Interviewer: The target is a bacterial SCP2 domain-containing protein: MRFLTAEWVDALDAALDAAHDVAEATRGIELVVQQEIHFAPEGDSAFHMSFQRGRVSARHGRHAEPDICFSQDYDTAVAIATGRLSAQTAFLQHRLRVQGDVVRLLEYQGALARVADVFAQLRENTEY

The starting nanobody is: EVQLVESGGGLVQAGGSLRLSCVASGITISTNTMAWYRQPPGNERDWVATIVRSVTLYADSVKGRFTVSRDNAKNTLYLQMNSLEPEDTATYYCWDKENDIWGQGTLVTVSS

The predicted pose of the binder on its target:
């Protein structure tokens, strides 16, 4: 499956359902995170993740009322998804733009690191 | 009435193979995200495998040994289990994510 397509987002959603460590780490979290990716091979892409006290889902497209929005180009998204670049480093290098409730994002950053493990799980089935 | 019914469980020696079936009725599963979970005796339910559209995902513990598939004509989800080990002993459940329904489970016992 190609990265950031609707098929890829559905696979991410399914993998999030299967990740017991993500469910445990996110029990205290209510948050909607929007992802905006620019210059992907098939154009701009968007998806969002909803955290509902241990239930984490992913949906293609845009949420009506996200708490946080991340904006990045495709190459940055690939580097983060494949573990070659941290989100923190990408932010400091101005490759990742963050808008919204940054205080809650900082509060939750330890738990959100467990979500990165799910992206690694999808890597062998993903075409970048 | 909507149902998922698992079958094909049983007793098998280590190194052996089983194929589990999950027959759906009252719904069509051809495009649904479907999964297999297992519950070892005295433990929590663990994820085994998922099929989403054309993509299959596997827990590390079963990769290379288990294969999930479906037959749309029979409205049936399958789990082919090869090279079975005693730690694969569990009740196996199928799950339809779209309708949030589970089957009743089928017991697999792997003897050493």

Designer: Every structure and every effect on binding discussed here is predicted by computation, not measured.

Interviewer: Numbering sequentially along each chain, what does S to R at position 54, in the binder's CDR2, do?

Designer: The replacement is computed to be unfavorable. S54 hydrogen bonds to the target's E7. Arginine could in principle pair with that glutamate, but the variant has no reliable binding pose, so we keep serine.

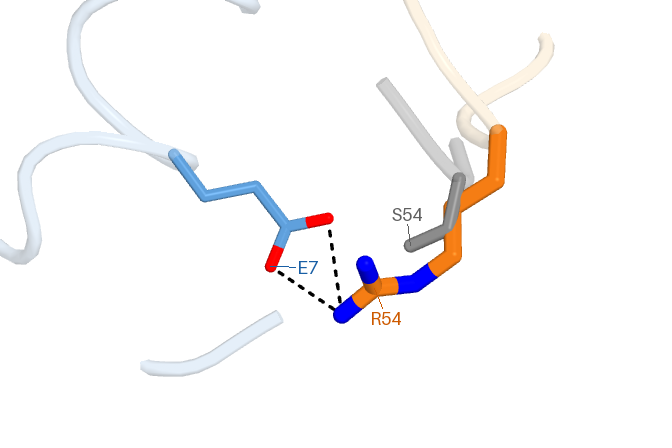
S to R at position 54 beside target E7, with the old side chain gray, the new one orange and target residues blue. In every panel, a dashed line is a polar contact in that particular model; the text follows the consensus of the predictions, so the two can differ.

Interviewer: And S to D at position 54?

Designer: That is also predicted to be damaging, and the pose is again uncertain. Aspartate might repel target E7, but since both charges fare poorly, repulsion cannot be the whole explanation. The starting design stays.

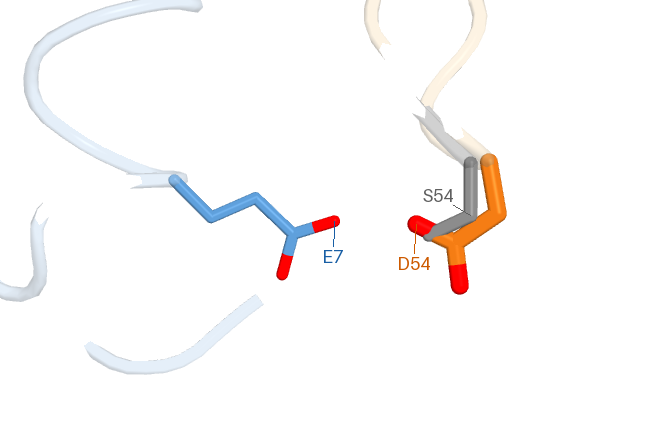
S to D at position 54 near target E7, laid onto the earlier design's pose.

Interviewer: What about R to H at position 53, also in CDR2?

Designer: It is predicted to be highly advantageous, giving a new best design so far. R53 lies against target E7 and forms a salt bridge with D10. H53 rests against both and hydrogen bonds to D10. A compact polar ring may fit this helix surface better than a long, flexible charged chain.

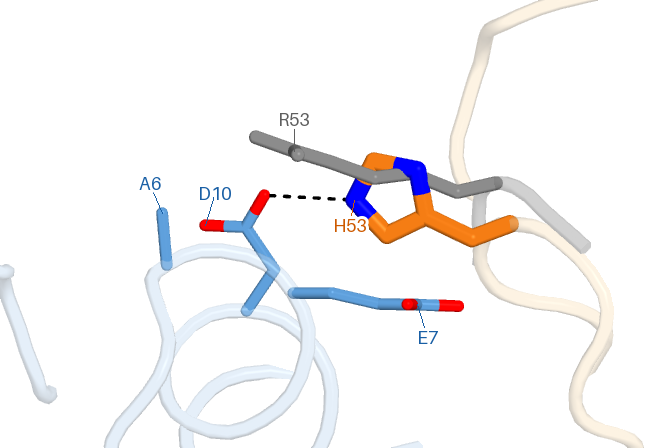
R to H at position 53, with target A6, E7 and D10.

Interviewer: With H53 in place, how does L to I at position 57 in CDR2 fare?

Designer: The computed effect is strongly unfavorable. L57 nestles against the target's A15 and L122, while the isoleucine variant finds no dependable pose. Isoleucine is just as hydrophobic but branches nearer the backbone, so shape probably matters here.

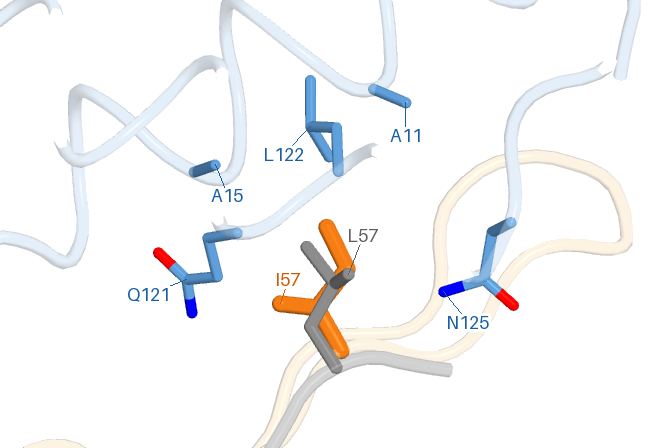
L to I at position 57, with target residues including A15 and L122.

Interviewer: Suppose we combine M to I at position 34 in CDR1 with Y to W at position 58 in CDR2.

Designer: The pair is computed to be favorable, and both carry forward. Neither residue at 34 holds a steady contact with the target, and both rings at 58 only graze its Q121. The binder's K97 also stops packing against target D17. These contacts don't explain the gain, and neither replacement can be credited alone.

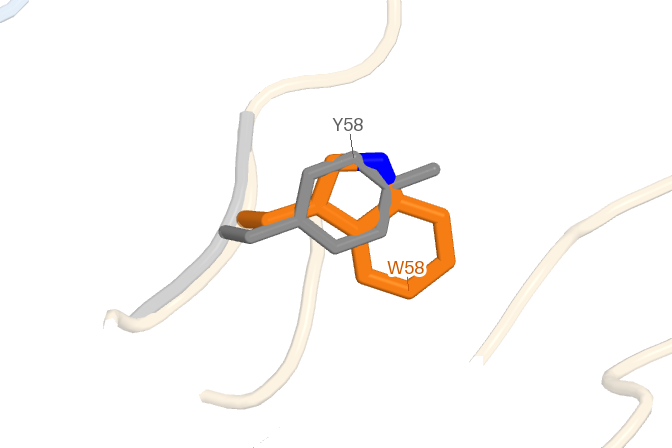
Y to W at position 58, with no target residue close enough to be drawn.

Interviewer: What happens with H to Y at position 53 plus V to Y at position 55 in CDR2?

Designer: Together they are predicted to be very damaging. Y53 keeps histidine's contacts. V55 touches target M1, whereas Y55 also reaches E7 and N125 and hydrogen bonds to the M1 backbone. However, the binder's V52 loses target A14. Two large rings may push the loop out of position despite the added contacts, so both are dropped.

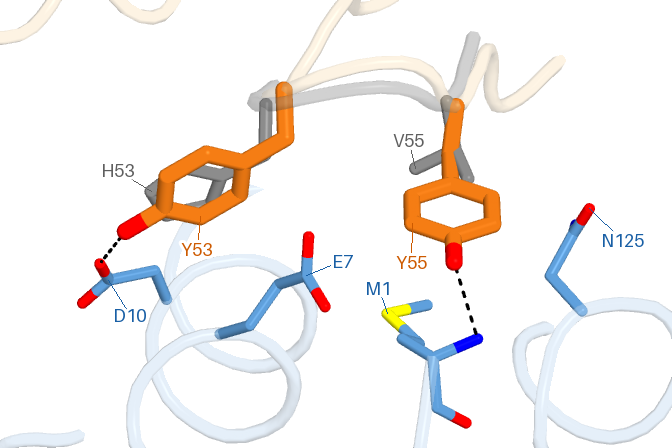
H to Y at position 53 and V to Y at position 55, with target M1, E7, D10 and N125.

Interviewer: And W to R at position 95, in CDR3?

Designer: This one is predicted to be advantageous and joins the best design so far. Tryptophan only brushes target D17, but arginine forms a salt bridge with it. The binder's K97 gives up its own bridge to D17 and packs against A14 and D17, near the target's positive R59. The acidic helix face seems to welcome a second basic side chain.

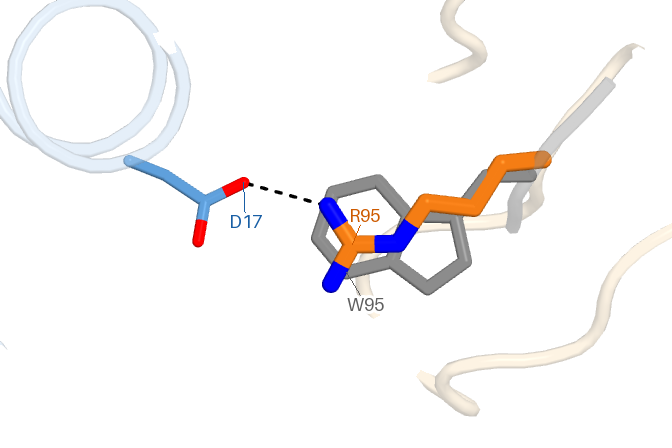
W to R at position 95, with target D17.

Interviewer: What does H to F at position 53 do?

Designer: It is computed to be highly unfavorable, with no trustworthy pose. Phenylalanine cannot make histidine's hydrogen bond to target D10, which may matter. Yet tyrosine keeps that bond in a poor double variant, so ring size could count too. H53 stays.

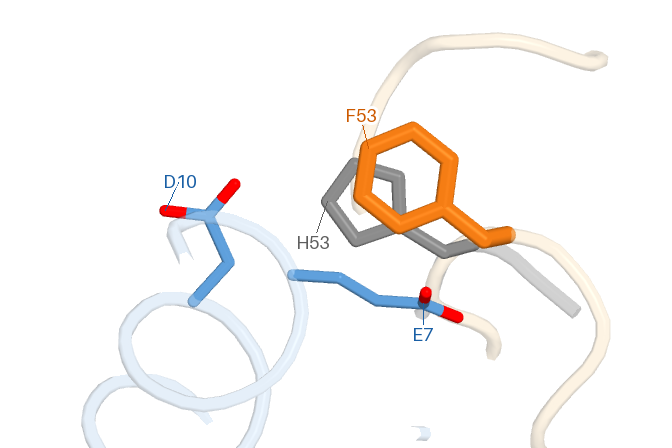
H to F at position 53, with target E7 and D10.

Interviewer: How about L to G at position 57 with R to K at position 95?

Designer: The combination is predicted to be severely damaging, and its pose is unresolved. Glycine removes the side chain that meets target A15 and L122. Lysine keeps the charge that pairs with D17, so I suspect glycine, but the effects cannot be separated.

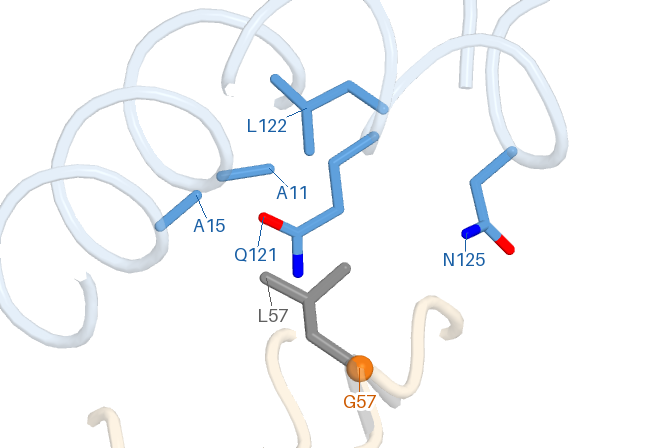
L to G at position 57, laid onto the earlier design's pose, with target residues including A15 and L122.

Interviewer: And T to V at position 33 in CDR1, with L to W at position 57?

Designer: That variant is computed to be very unfavorable and cannot be placed with confidence. T33 only skims target A14, and valine is similar in size. Tryptophan may be too bulky for leucine's place by A15 and L122, though it is not isolated here.

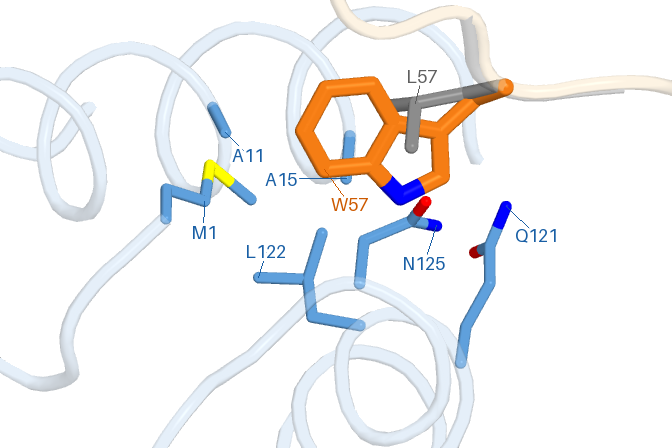
L to W at position 57, laid onto the earlier design's pose, with target residues including M1, A15 and L122.

Interviewer: What follows from T to H at position 56, in CDR2?

Designer: The predicted effect is strongly damaging. T56 lightly touches target N125, histidine makes no lasting contact, and the neighboring L57 loses target L122. The harm may therefore be indirect, through a shift in the loop. We retain threonine.

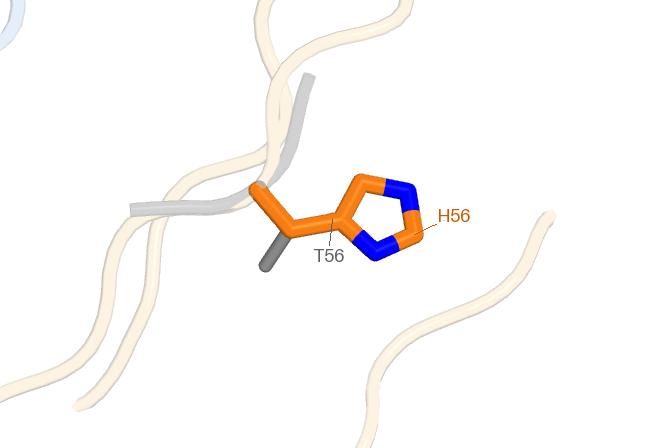
T to H at position 56, with no target residue near enough to be shown.

Interviewer: What about K to V at position 97, in CDR3?

Designer: It is computed to be unfavorable. K97 lies along target D13, A14 and D17 and forms a salt bridge with D13, while valine scarcely reaches D17. Lysine's length and charge apparently outweigh any repulsion from target R59, so it stays.

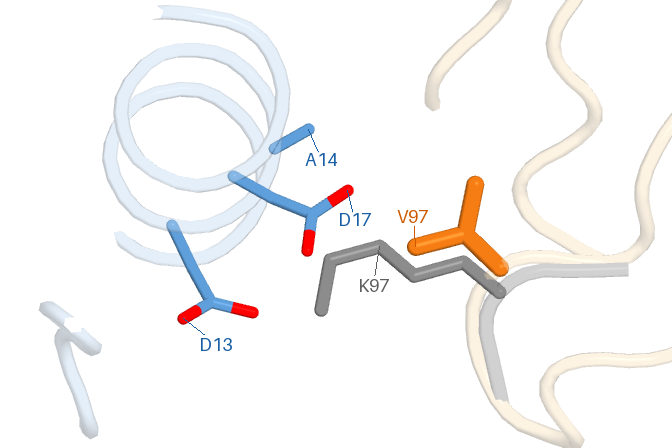
K to V at position 97, with target D13, A14 and D17.

Interviewer: Take T to S at position 50 in CDR2, together with R to I at position 95.

Designer: They are predicted to be highly damaging. T50 grazes target A14 and A18, and serine only A14. Isoleucine loses the salt bridge to D17, and the binder's K97 switches its bridge from D13 to D17. V52 also loses target A14. The missing charge is a plausible cause, though serine may contribute.

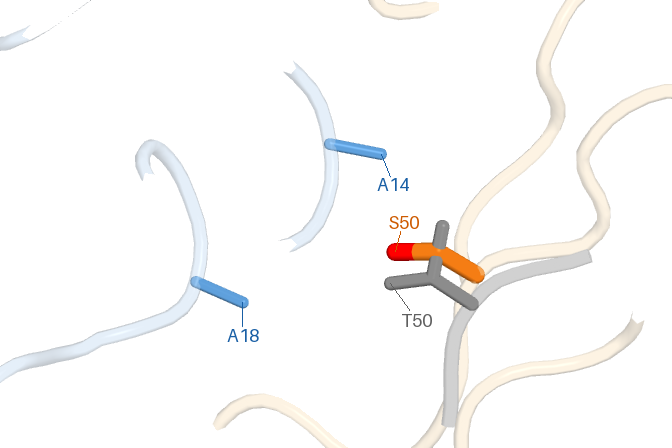
T to S at position 50, with target A14 and A18.

Interviewer: And L to N at position 57?

Designer: It is computed to be strongly unfavorable, without a credible pose. Asparagine is roughly leucine's size but polar, likely a poor partner for the target's nonpolar A15 and L122. Along with isoleucine, this suggests the site needs both hydrophobicity and a particular shape.

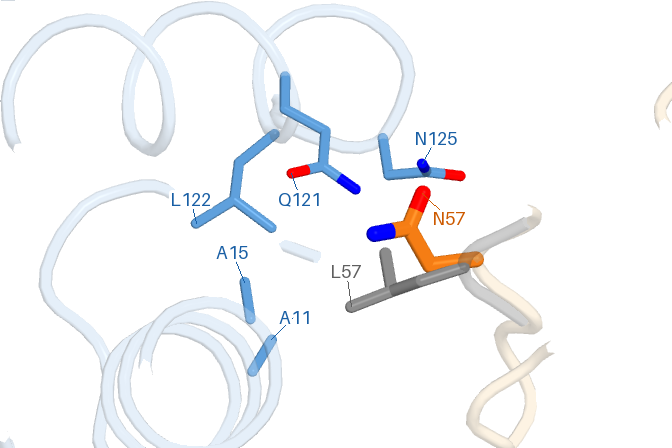
L to N at position 57, laid onto the earlier design's pose, with target residues including A15 and L122.

Interviewer: How does S to H at position 54 compare?

Designer: It is predicted to be tolerated, about level with the best design so far, which keeps serine. The hydrogen bond to target E7 gives way to faint contacts with M1 and E7. That bond thus seems dispensable, and the trouble with arginine and aspartate may lie in carrying a full charge.

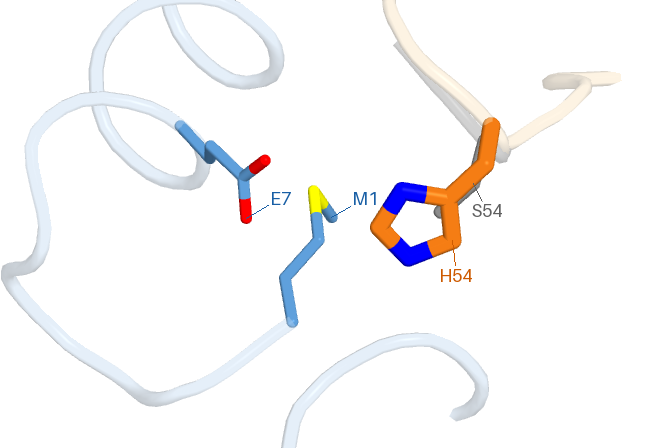
S to H at position 54, with target M1 and E7.

Interviewer: What does R to E at position 95 do?

Designer: This replacement is computed to be very unfavorable. Glutamate loses the salt bridge to target D17 and has no stable contact, as expected between like charges. The binder's L57 picks up A14, but K97 leaves D13 and A14 and bridges to D17. Two basic residues can apparently serve both aspartates, while one alone does not.

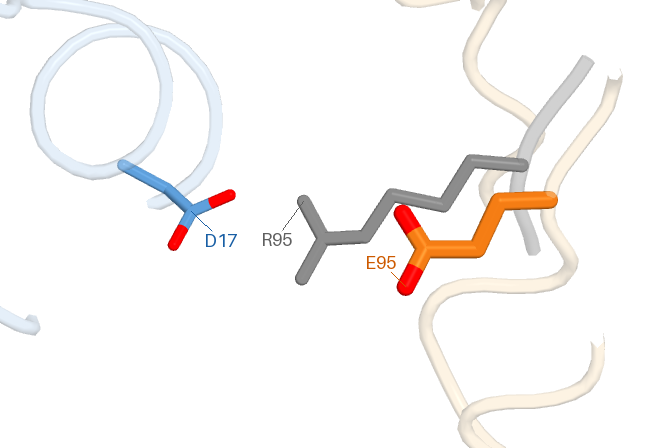
R to E at position 95, with target D17.

Interviewer: And T to F at position 50?

Designer: It is predicted to be severely damaging. Phenylalanine presses on target A14 and A18, which threonine only brushes. The binder's D46 gains a hydrogen bond to target H20, and K97 gains a bridge to D17 and clears R59. But V52 loses A14 and L57 loses A15, so the ring may wedge CDR2 away from the helix.

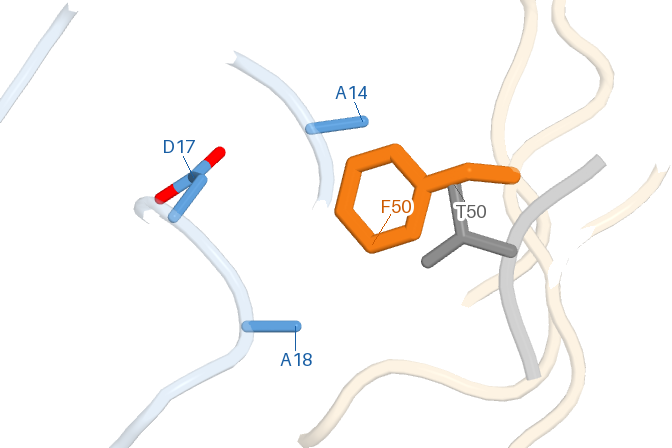
T to F at position 50, with target A14, D17 and A18.

Interviewer: What about L to N at position 57 with R to G at position 95?

Designer: The pair is computed to be highly unfavorable, with no reliable pose. It removes both the leucine against target A15 and L122 and the arginine paired with D17. Asparagine alone does similar harm, so this says little about glycine.

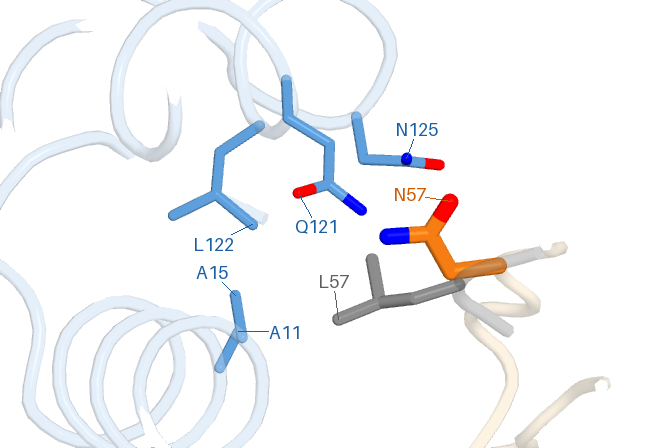
L to N at position 57, laid onto the earlier design's pose, with target residues including A15 and L122.

Interviewer: Which design is best overall?

Designer: It carries M to I at position 34, R to H at position 53, Y to W at position 58 and W to R at position 95. It is computed to be far more favorable than the start, with a confidently predicted interface.

Its sequence is: EVQLVESGGGLVQAGGSLRLSCVASGITISTNTIAWYRQPPGNERDWVATIVHSVTLWADSVKGRFTVSRDNAKNTLYLQMNSLEPEDTATYYCRDKENDIWGQGTLVTVSS

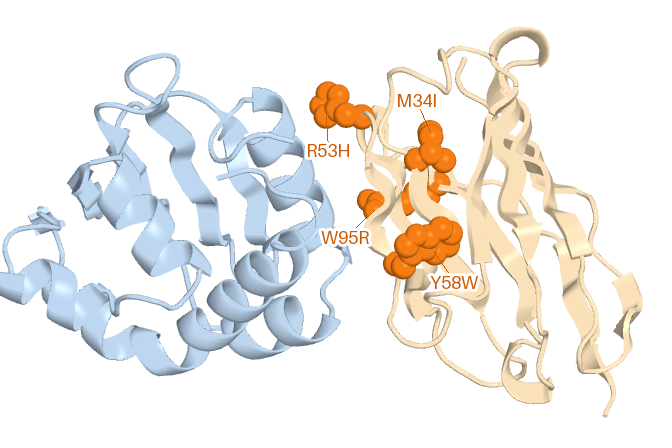
The whole final complex, with the target pale blue, the binder pale orange and the side chains that differ from the start as orange spheres.

Interviewer: So what does this target want from a binder?

Designer: The predictions favor a close fit along a helix rich in acids and alanines. On the acidic side, that means histidine at binder position 53 for target E7 and D10, arginine at 95 for D17, and lysine at 97 for D13. Position 54 takes serine or histidine.

For nonpolar packing, they favor leucine at 57 against target A15 and L122. The binder's V52 covers A11 and A14, V55 meets M1 and N125, and framework W47 rests on A18, while framework K63 pairs with E124. None of those four is varied alone.

The predictions argue against replacing L57, even with isoleucine, and against a full charge at 54, an acid at 95 or valine at 97. They also disfavor phenylalanine at 50 or 53 and histidine at 56. Extra contacts from bulky rings seem not to pay when the rest of CDR2 loses its hold on the target.